Scientist: What sort of surface does this antibody Fv cover on its target, the competence protein ComFB from Clostridia?

The target sequence is: MYAIYYFIVLNIIYAGDCKMEKTKKEYVLVNIAEELVRKKARELMADYDICKCEKCFLDVCAIVLNQSDAMYYTTEKGKLLQLLEATDYQFKTDLVVMILQAMKSVKENPKH

The starting Fv is: VH: EVKLVESEGGLVQPGSSMKFSCTASGFTFSEKDMAWVRQVPGKGLEWVANINKNGSKTDYLDSLKSRFIISRDNAKNILYLQMSSLKSEDTATYYCARQSVTGVFNYWGQGTTLTVSS VL: DIVMTQSQKFMSTSVGDRVSVTCKASQNVNYQLAWYQQKPGQSPKALIYSIEYRLSGVPDRFTGSGSGTDFTLTINNVQSEDLAYFCQQSHNGRSTFGGGTKLEIK

Predicted starting complex, target first:
């Protein structure tokens, strides 16, 4: 009898944890460089005379990421976009230049 | 097809207020930075203001910062320019433009003319 | 803000010619340099971004070059509709434009 009561009470406590999940933070590890490169490469390739297939897109990203510094951060799951917006202007500008150079390379020698 | 259409311009008196709108279609508006650029008669192009894709960041030509407000409604795909305390030097054709991450204005509206004259 | 100077307001040329439109920045624009064409009664049209990259659909007779503060738009095989050209910088998101260069076709 006491063991069943203990399980019931413990399950009530853990159900209360579900109500507290609204304050529970979910953290993610993110490489900001990768997130920015993916977003900006999509935008830049749309305006350039280059193959827009997934392979060419990923090749552009890979070339850039192998040359760029990683920027790992922990952030709350819902705040990734805010983190990307707060990223240093010069870092974002440097990534754009690297992406443009990678796009030129992939255009000349596509591997699709 | 990317399309940007500015609202009708007009003739107004100095000190008046006016609001331009720009209706966007043919792309995901909420994912693109937008700007207003004006062309003064007999002079060149002048950047007025820009706004990032979610509306959280705006910037303005310094001389216009106290009088002009850029805003956007991503649910309706509309860019706005609210202009107050208008002066004769604000007479221009105003263009709605989409701005690339490289800073180029790669798409432009047809332009709408504001005349500020007494 | 960065001042963009196009020292030649007018240039005389003929159909089929090669012309160079120059643009000088008051300071380094960090690769953020674009060129526009404008025909009478029309909106500006972007040609070149990031100094040398042609937008999709722009003919290869338009070539961008330069570095630092000195930039050139080269136009090969000038057409009768090639009228006005503007440079633009956008360093720190604060764009400024050159005063423009108009081609006078003879």
């Amino acid at each position: 009898m006491y063991a069943i009561y203990y399980f019931i009470v413990l399950n009530i406590i853990y159900a209360g944890d579900c109500k507290m999940e609204k304050t529970k933070k979910e953290y993610v590890l993110v490489n900001i460089a990768e997130e920015l490169v993916r977003k900006k490469a999509r935008e830049l390739m749309a305006d350039y005379d280059i193959c827009k297939c997934e392979k060419c897109f990923l090749d552009v990203c890979a070339i850039v990421l192998n040359q760029s510094d990683a920027m790992y951060y922990t952030t709350e799951k819902g705040k990734l976009l805010q983190l990307l917006e707060a990223t240093d202007y010069q870092f974002k500008t440097d990534l754009v230049v690297m992406i443009l150079q990678a796009m030129k390379s992939v255009k000349e020698n596509p591997k699709h | 097809e990317v399309k940007l259409v500015e609202s009708e311009g007009g003739l107004v008196q100095p000190g008046s207020s006016m609001k331009f709108s720009c209706t966007a279609s043919g792309f995901t508006f909420s994912e693109k930075d937008m700007a207003w650029v004006r062309q003064v008669p007999g002079k060149g192009l002048e950047w007025v203001a820009n706004i990032n894709k979610n509306g959280s960041k705006t910037d303005y030509l310094d001389s216009l910062k106290s009088r002009f407000i850029i805003s956007r409604d991503n649910a309706k795909n509309i860019l706005y320019l609210q202009m107050s305390s208008l002066k004769s030097e604000d007479t221009a054709t105003y263009y709605c433009a989409r701005q690339s991450v490289t800073g180029v204005f790669n798409y432009w509206g047809q332009g709408t003319t504001l005349t500020v004259s007494s | 803000d960065i001042v963009m100077t196009q020292s030649q307001k007018f240039m005389s040329t003929s159909v089929g010619d090669r012309v160079s439109v120059t643009c000088k920045a008051s300071q380094n624009v960090n690769y953020q340099l674009a060129w526009y064409q404008q025909k009478p009664g029309q909106s500006p049209k972007a040609l070149i971004y990031s100094i040398e990259y042609r937008l999709s659909g722009v003919p290869d007779r338009f070539t961008g070059s330069g570095s630092g503060t000195d930039f050139t738009l080269t136009i090969n095989n000038v057409q009768s509709e090639d009228l006005a050209y503007f440079c633009q910088q956008s360093h720190n998101g604060r764009s400024t434009f050159g005063g423009g260069t108009k081609l006078e076709i003879k």

Colleague: It covers a largely helical surface and an adjoining loop, where hydrophobic side chains lie among acidic residues and lysines. However plausible they seem, the structures and binding effects are all computed rather than measured. H: and L: mark the binder's heavy and light chains, and residues without a prefix belong to the target. Numbering runs sequentially along each chain.

Scientist: Does L:p.Ser90Thr leave binding intact?

Colleague: No, it is predicted to impair binding severely. In CDR-L3, L:Ser90 only grazes Tyr89, yet with threonine the model finds no reliable pose. The extra methyl group may disturb the loop, but that faint contact doesn't explain the loss. The starting design remains the current lead.

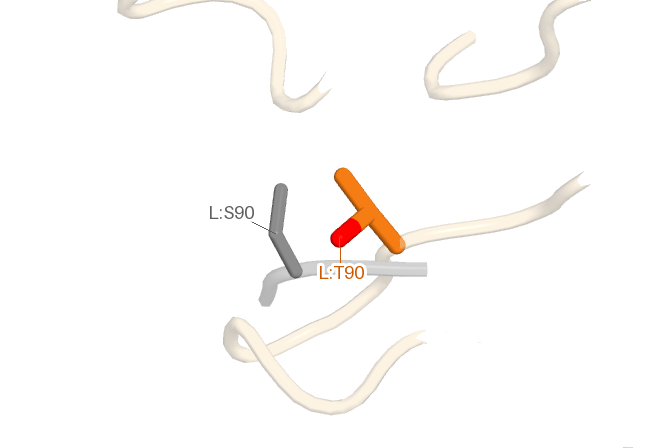
The site of L:p.Ser90Thr, old side chain gray and new one orange, with no target residue (otherwise blue) near enough to draw. In every panel, a dashed line is a polar contact in that particular model; only those that persist from model to model count as bonds in the text.

Scientist: Tell me plainly whether L:p.Tyr31His + L:p.Tyr49Phe helps or harms binding.

Colleague: It helps, by prediction. In CDR-L1, L:Tyr31 rests against Val97, whereas histidine has no lasting partner. In the framework, L:Tyr49 lies against Leu100, while phenylalanine sits against Asp47 and Tyr48. Hydrogen bonds also appear from H:Ser100 to Asp47 and from L:Ser56 to the Tyr48 backbone. Losing the hydroxyl may let the ring settle nearer that region, though neither substitution can be credited alone. This mutant becomes the current lead.

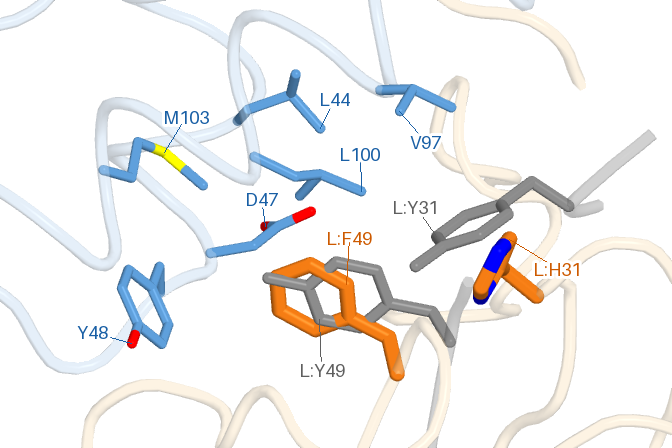
L:p.Tyr31His + L:p.Tyr49Phe, with target residues including Asp47, Tyr48, Val97 and Leu100.

Scientist: Is the L:p.Phe49Tyr + L:p.Leu55Phe mutant a stronger binder?

Colleague: No, it is predicted to be far weaker, with no dependable pose. The ring beside Asp47 and Tyr48 regains its hydroxyl, and L:Leu55 in CDR-L2, which brushes Asp47 and Asp49, grows bulkier. Crowding is possible, but the two effects can't be separated.

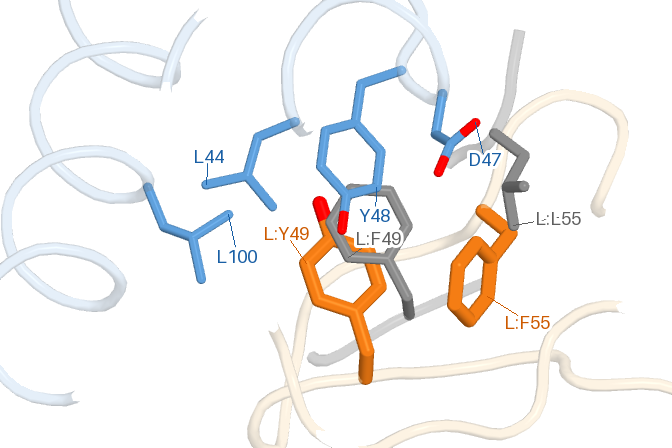
L:p.Phe49Tyr + L:p.Leu55Phe beside target Leu44, Asp47, Tyr48 and Leu100.

Scientist: Rate L:p.Phe49Arg: helps, hurts, or neutral?

Colleague: It hurts predicted binding badly, and no convincing complex emerges. Arginine might seem a natural partner for Asp47, but it replaces a flat ring lying against both Asp47 and Tyr48. A flexible, charged side chain is probably costly to bury there.

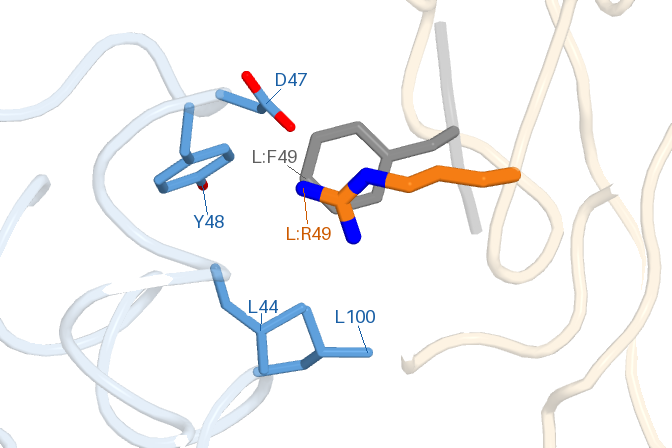
L:p.Phe49Arg beside target Leu44, Asp47, Tyr48 and Leu100.

Scientist: Does binding survive H:p.Asp33Leu + L:p.Ser50Leu?

Colleague: No, modelled binding is greatly impaired. H:Asp33 in CDR-H1 has no stable target contact, and L:Ser50 in CDR-L2 just reaches Leu100. With both leucines, the binder can't be placed reliably. Either could distort its own loop, but the contacts don't reveal the cause.

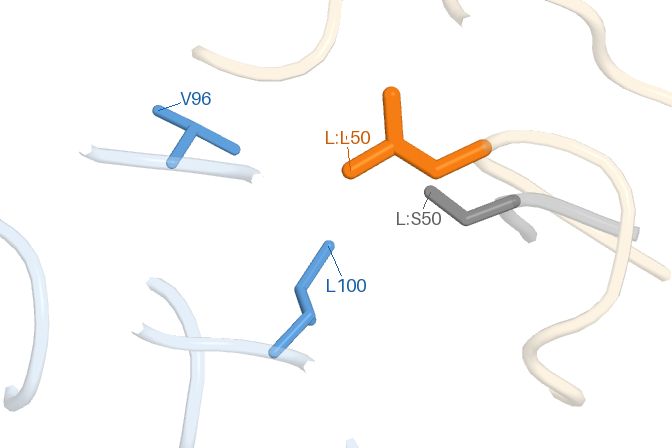
L:p.Ser50Leu with target Val96 and Leu100.

Scientist: Does H:p.Asn106Gly + L:p.Ser56Gly help or harm?

Colleague: It harms predicted binding greatly, and the pose changes. In the current lead, H:Asn106 of CDR-H3 hydrogen-bonds to Asp47. L:Ser56 of CDR-L2 pairs backbone to backbone with Asp47 and also bonds to Lys52 and the Tyr48 backbone. In the mutant, the H:Gly106 backbone bonds to Tyr89, and L:Gly56 holds nothing steadily. Together, the glycines probably loosen the polar network around Asp47 by removing side chains and adding flexibility.

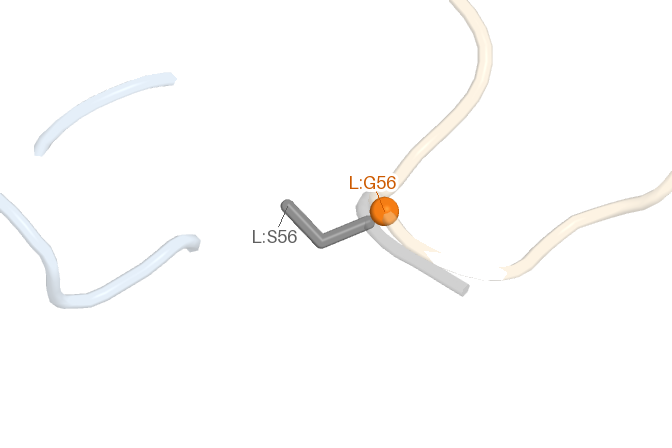
L:p.Ser56Gly, with the old binder laid onto the new pose and no target residue close enough to draw.

Scientist: Does H:p.Thr102Trp make a stronger binder?

Colleague: No, it is expected to be weaker. H:Thr102 in CDR-H3 skims Leu44 and Val96, while tryptophan presses against Thr93, Val96 and Val97. The added contact doesn't account for the decline; perhaps fitting the large ring strains the loop.

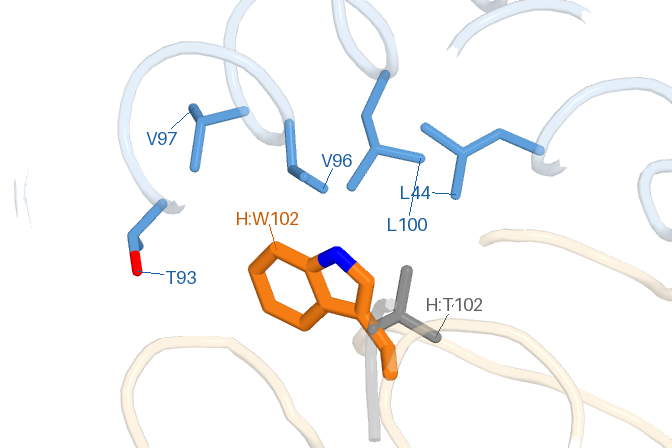
H:p.Thr102Trp among target Leu44, Thr93, Val96, Val97 and Leu100.

Scientist: How do you rate L:p.Ser56Arg?

Colleague: Neutral, in the predictions. Arginine keeps the backbone pairing with Asp47, loses serine's bonds to Tyr48 and Lys52, and gains one to the Ala46 backbone. It also brings a positive charge near Lys52. The retained and new bonds may offset those costs. The current lead keeps serine.

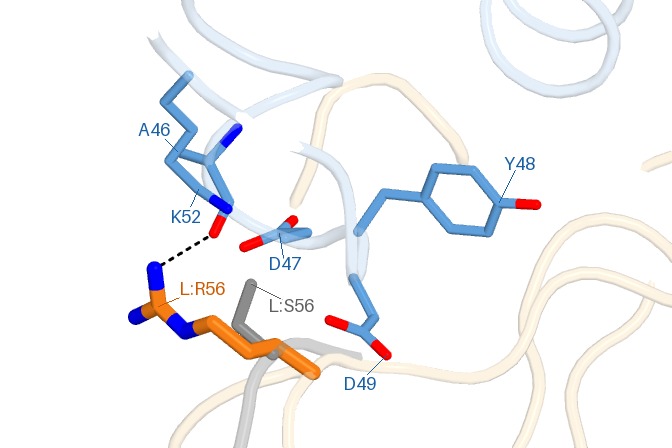
L:p.Ser56Arg with target Ala46, Asp47, Tyr48, Asp49 and Lys52.

Scientist: Does H:p.Thr102Val leave binding intact?

Colleague: Yes, predicted binding is essentially untouched. Exchanging threonine's hydroxyl for a methyl keeps the shape and firms up contact with Leu44, but the bond from H:Ser100 to Asp47 disappears. The two changes may cancel, and threonine stays.

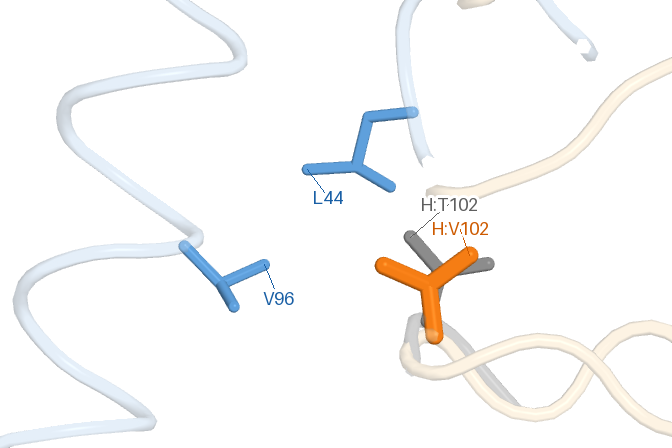
H:p.Thr102Val with target Leu44 and Val96.

Scientist: Tell me whether L:p.Phe49Tyr + L:p.Tyr53Lys helps or harms.

Colleague: It harms computed binding severely, leaving no trustworthy pose. L:Tyr53 in CDR-L2 lies against Tyr48 and Leu100 and hydrogen-bonds to the Leu100 backbone. Lysine would be a poor substitute for that broad ring, but L:Phe49 changes too, so the blame is uncertain.

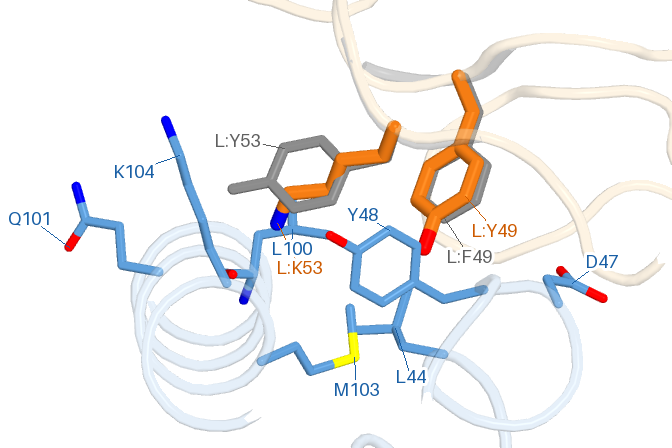
L:p.Phe49Tyr + L:p.Tyr53Lys laid onto the earlier pose, with target residues including Asp47, Tyr48, Leu100 and Lys104.

Scientist: Is the L:p.Phe49Trp mutant a stronger binder?

Colleague: No, it is modelled as much weaker, without a reliable placement. Aromatic character alone apparently isn't enough: the space that phenylalanine fills against Asp47 and Tyr48 may be too tight for a double ring.

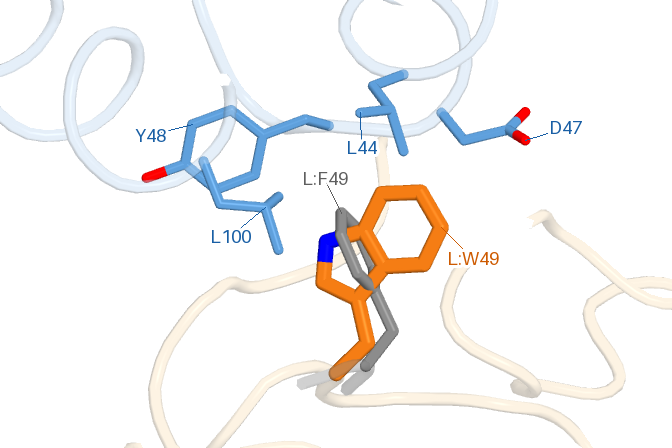
L:p.Phe49Trp beside target Leu44, Asp47, Tyr48 and Leu100.

Scientist: Rate H:p.Val101Met: helps, hurts, or neutral?

Colleague: It helps predicted binding. In CDR-H3, H:Val101 contacts only Leu44, whereas methionine reaches Lys40, Glu43, Leu44 and Val96. Its longer, flexible side chain probably fits along the hydrophobic residues and the carbon stems of the charged ones. The substitution joins the current lead.

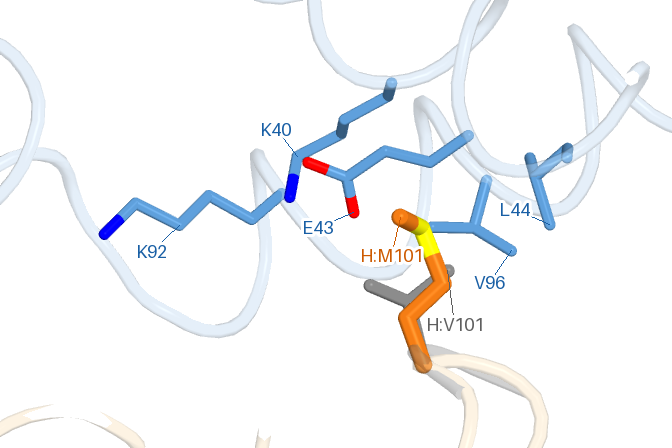
H:p.Val101Met among target Lys40, Glu43, Leu44, Lys92 and Val96.

Scientist: Is binding preserved with H:p.Asn106Arg + L:p.Phe49Trp?

Colleague: No, predicted binding drops sharply, with no credible pose. This replaces both an asparagine bonded to Asp47 and the ring against Asp47 and Tyr48. The tryptophan is already damaging alone, so we learn little about the arginine.

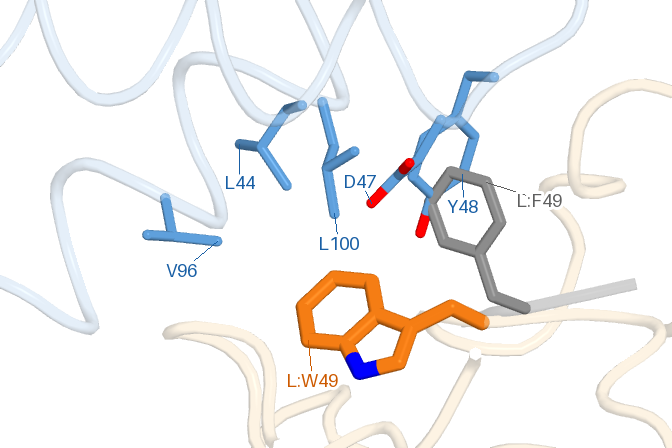
L:p.Phe49Trp with target Leu44, Asp47, Tyr48, Val96 and Leu100.

Scientist: Plainly, does L:p.Leu55Ala help or harm?

Colleague: It harms modelled binding greatly. L:Leu55 makes only glancing contact with Asp47, Tyr48 and Asp49, yet alanine leaves the pose unresolved. Leucine's bulk may support CDR-L2 so that its neighbours meet the target properly.

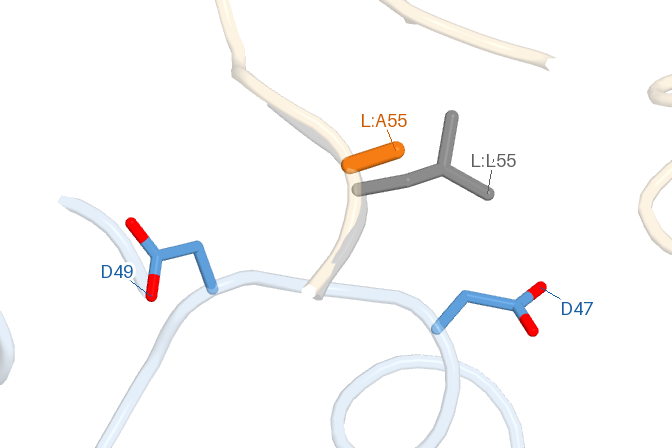
L:p.Leu55Ala laid onto the earlier pose, near target Asp47 and Asp49.

Scientist: Is the H:p.Ser100Asn mutant a stronger binder?

Colleague: Yes, it is predicted to be stronger. Both serine and asparagine at this CDR-H3 position hydrogen-bond to Asp47, and in the mutant L:Ser56 gains another bond to the Asp47 backbone. The longer amide may allow better geometry across that network. This mutant becomes the current lead.

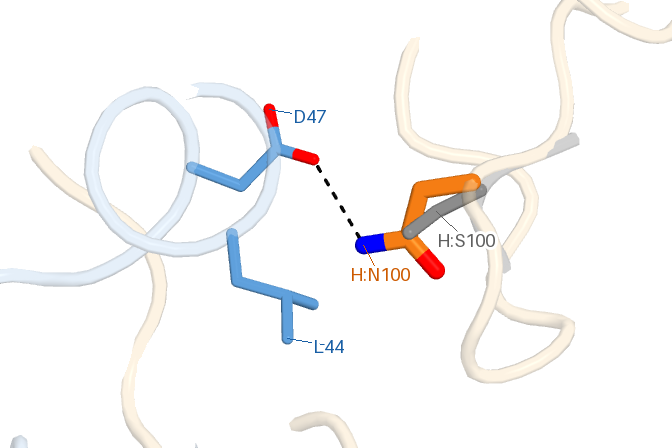
H:p.Ser100Asn with target Leu44 and Asp47.

Scientist: How does H:p.Arg98Tyr + L:p.Ser56Tyr rate?

Colleague: It hurts badly in the predictions. H:Arg98 in CDR-H3 lightly touches Asp47, while its replacement has no steady partner. L:Tyr56 keeps the backbone pairing with Asp47 and leans on Lys52, but lacks serine's other hydrogen bonds. Losing those bonds, the positive charge near Asp47, or both could be responsible.

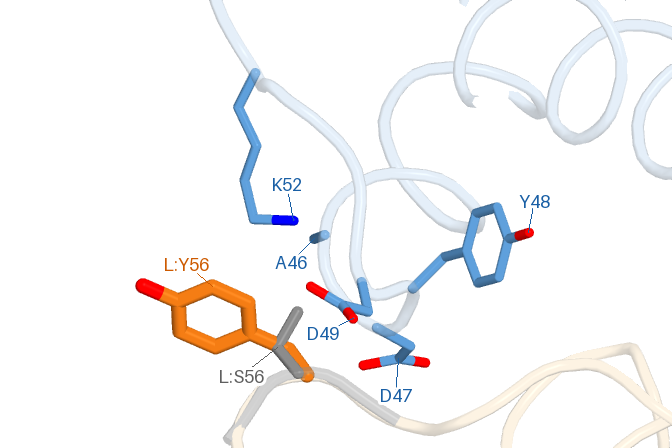
L:p.Ser56Tyr with target Ala46, Asp47, Tyr48, Asp49 and Lys52.

Scientist: Does H:p.Lys32Arg + L:p.Glu52Tyr leave binding intact?

Colleague: Yes, computed binding is about the same. In CDR-H1, arginine forms a salt bridge with Glu43 where lysine has no stable contact. In CDR-L2, tyrosine gives up glutamate's packing and salt bridge with Lys104. H:Glu31 also comes near the like-charged Glu43, and L:Ser56 loses one bond to the Asp47 backbone. Gains and losses may balance, and neither substitution is kept.

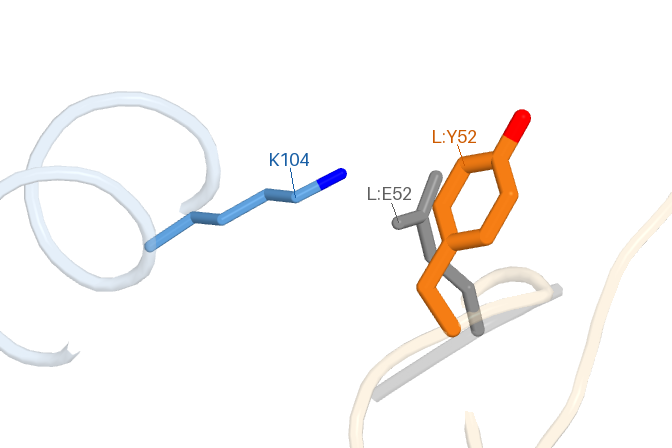
L:p.Glu52Tyr with target Lys104.

Scientist: Which design comes out best overall?

Colleague: The one carrying H:p.Ser100Asn + H:p.Val101Met + L:p.Tyr31His + L:p.Tyr49Phe. It is predicted to bind far better than the start, and its interface is modelled with confidence.

Its sequence is: VH: EVKLVESEGGLVQPGSSMKFSCTASGFTFSEKDMAWVRQVPGKGLEWVANINKNGSKTDYLDSLKSRFIISRDNAKNILYLQMSSLKSEDTATYYCARQNMTGVFNYWGQGTTLTVSS VL: DIVMTQSQKFMSTSVGDRVSVTCKASQNVNHQLAWYQQKPGQSPKALIFSIEYRLSGVPDRFTGSGSGTDFTLTINNVQSEDLAYFCQQSHNGRSTFGGGTKLEIK

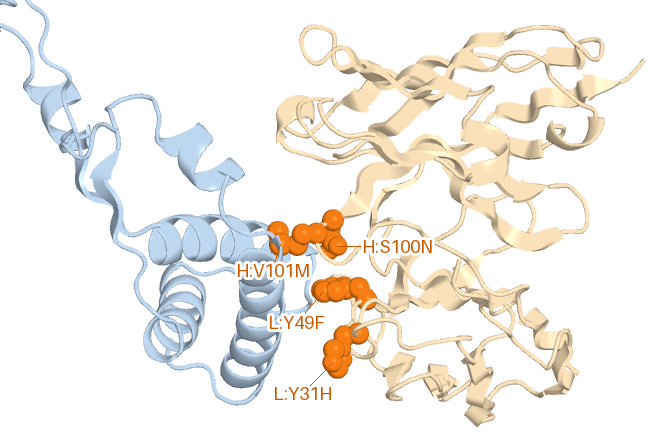
The whole final complex, target pale blue and binder pale orange, with side chains that differ from the start as orange spheres.

Scientist: So what does this target want from a binder?

Colleague: The predictions favor a hydrogen-bond network around Asp47, supplied by H:Asn100, H:Asn106 and L:Ser56, whose position also accepts arginine. They favor phenylalanine at L:49 against Asp47 and Tyr48, and a long, flexible hydrophobic side chain at H:101 across Leu44 and Val96. The modelled interface also uses the L:Tyr53 ring against Tyr48 and Leu100, with L:Leu55 probably supporting that loop. Salt bridges join H:Glu31 to Lys39, L:Arg54 to Asp49 and L:Glu52 to Lys104, though the last appears replaceable.

The predictions argue against arginine or tryptophan at L:49, tryptophan at H:102, alanine at L:55 and threonine at L:90, and against placing glycine at H:106 and L:56 together. They also favor caution with residues that hardly meet the target, since even a small change there can undo the modelled complex.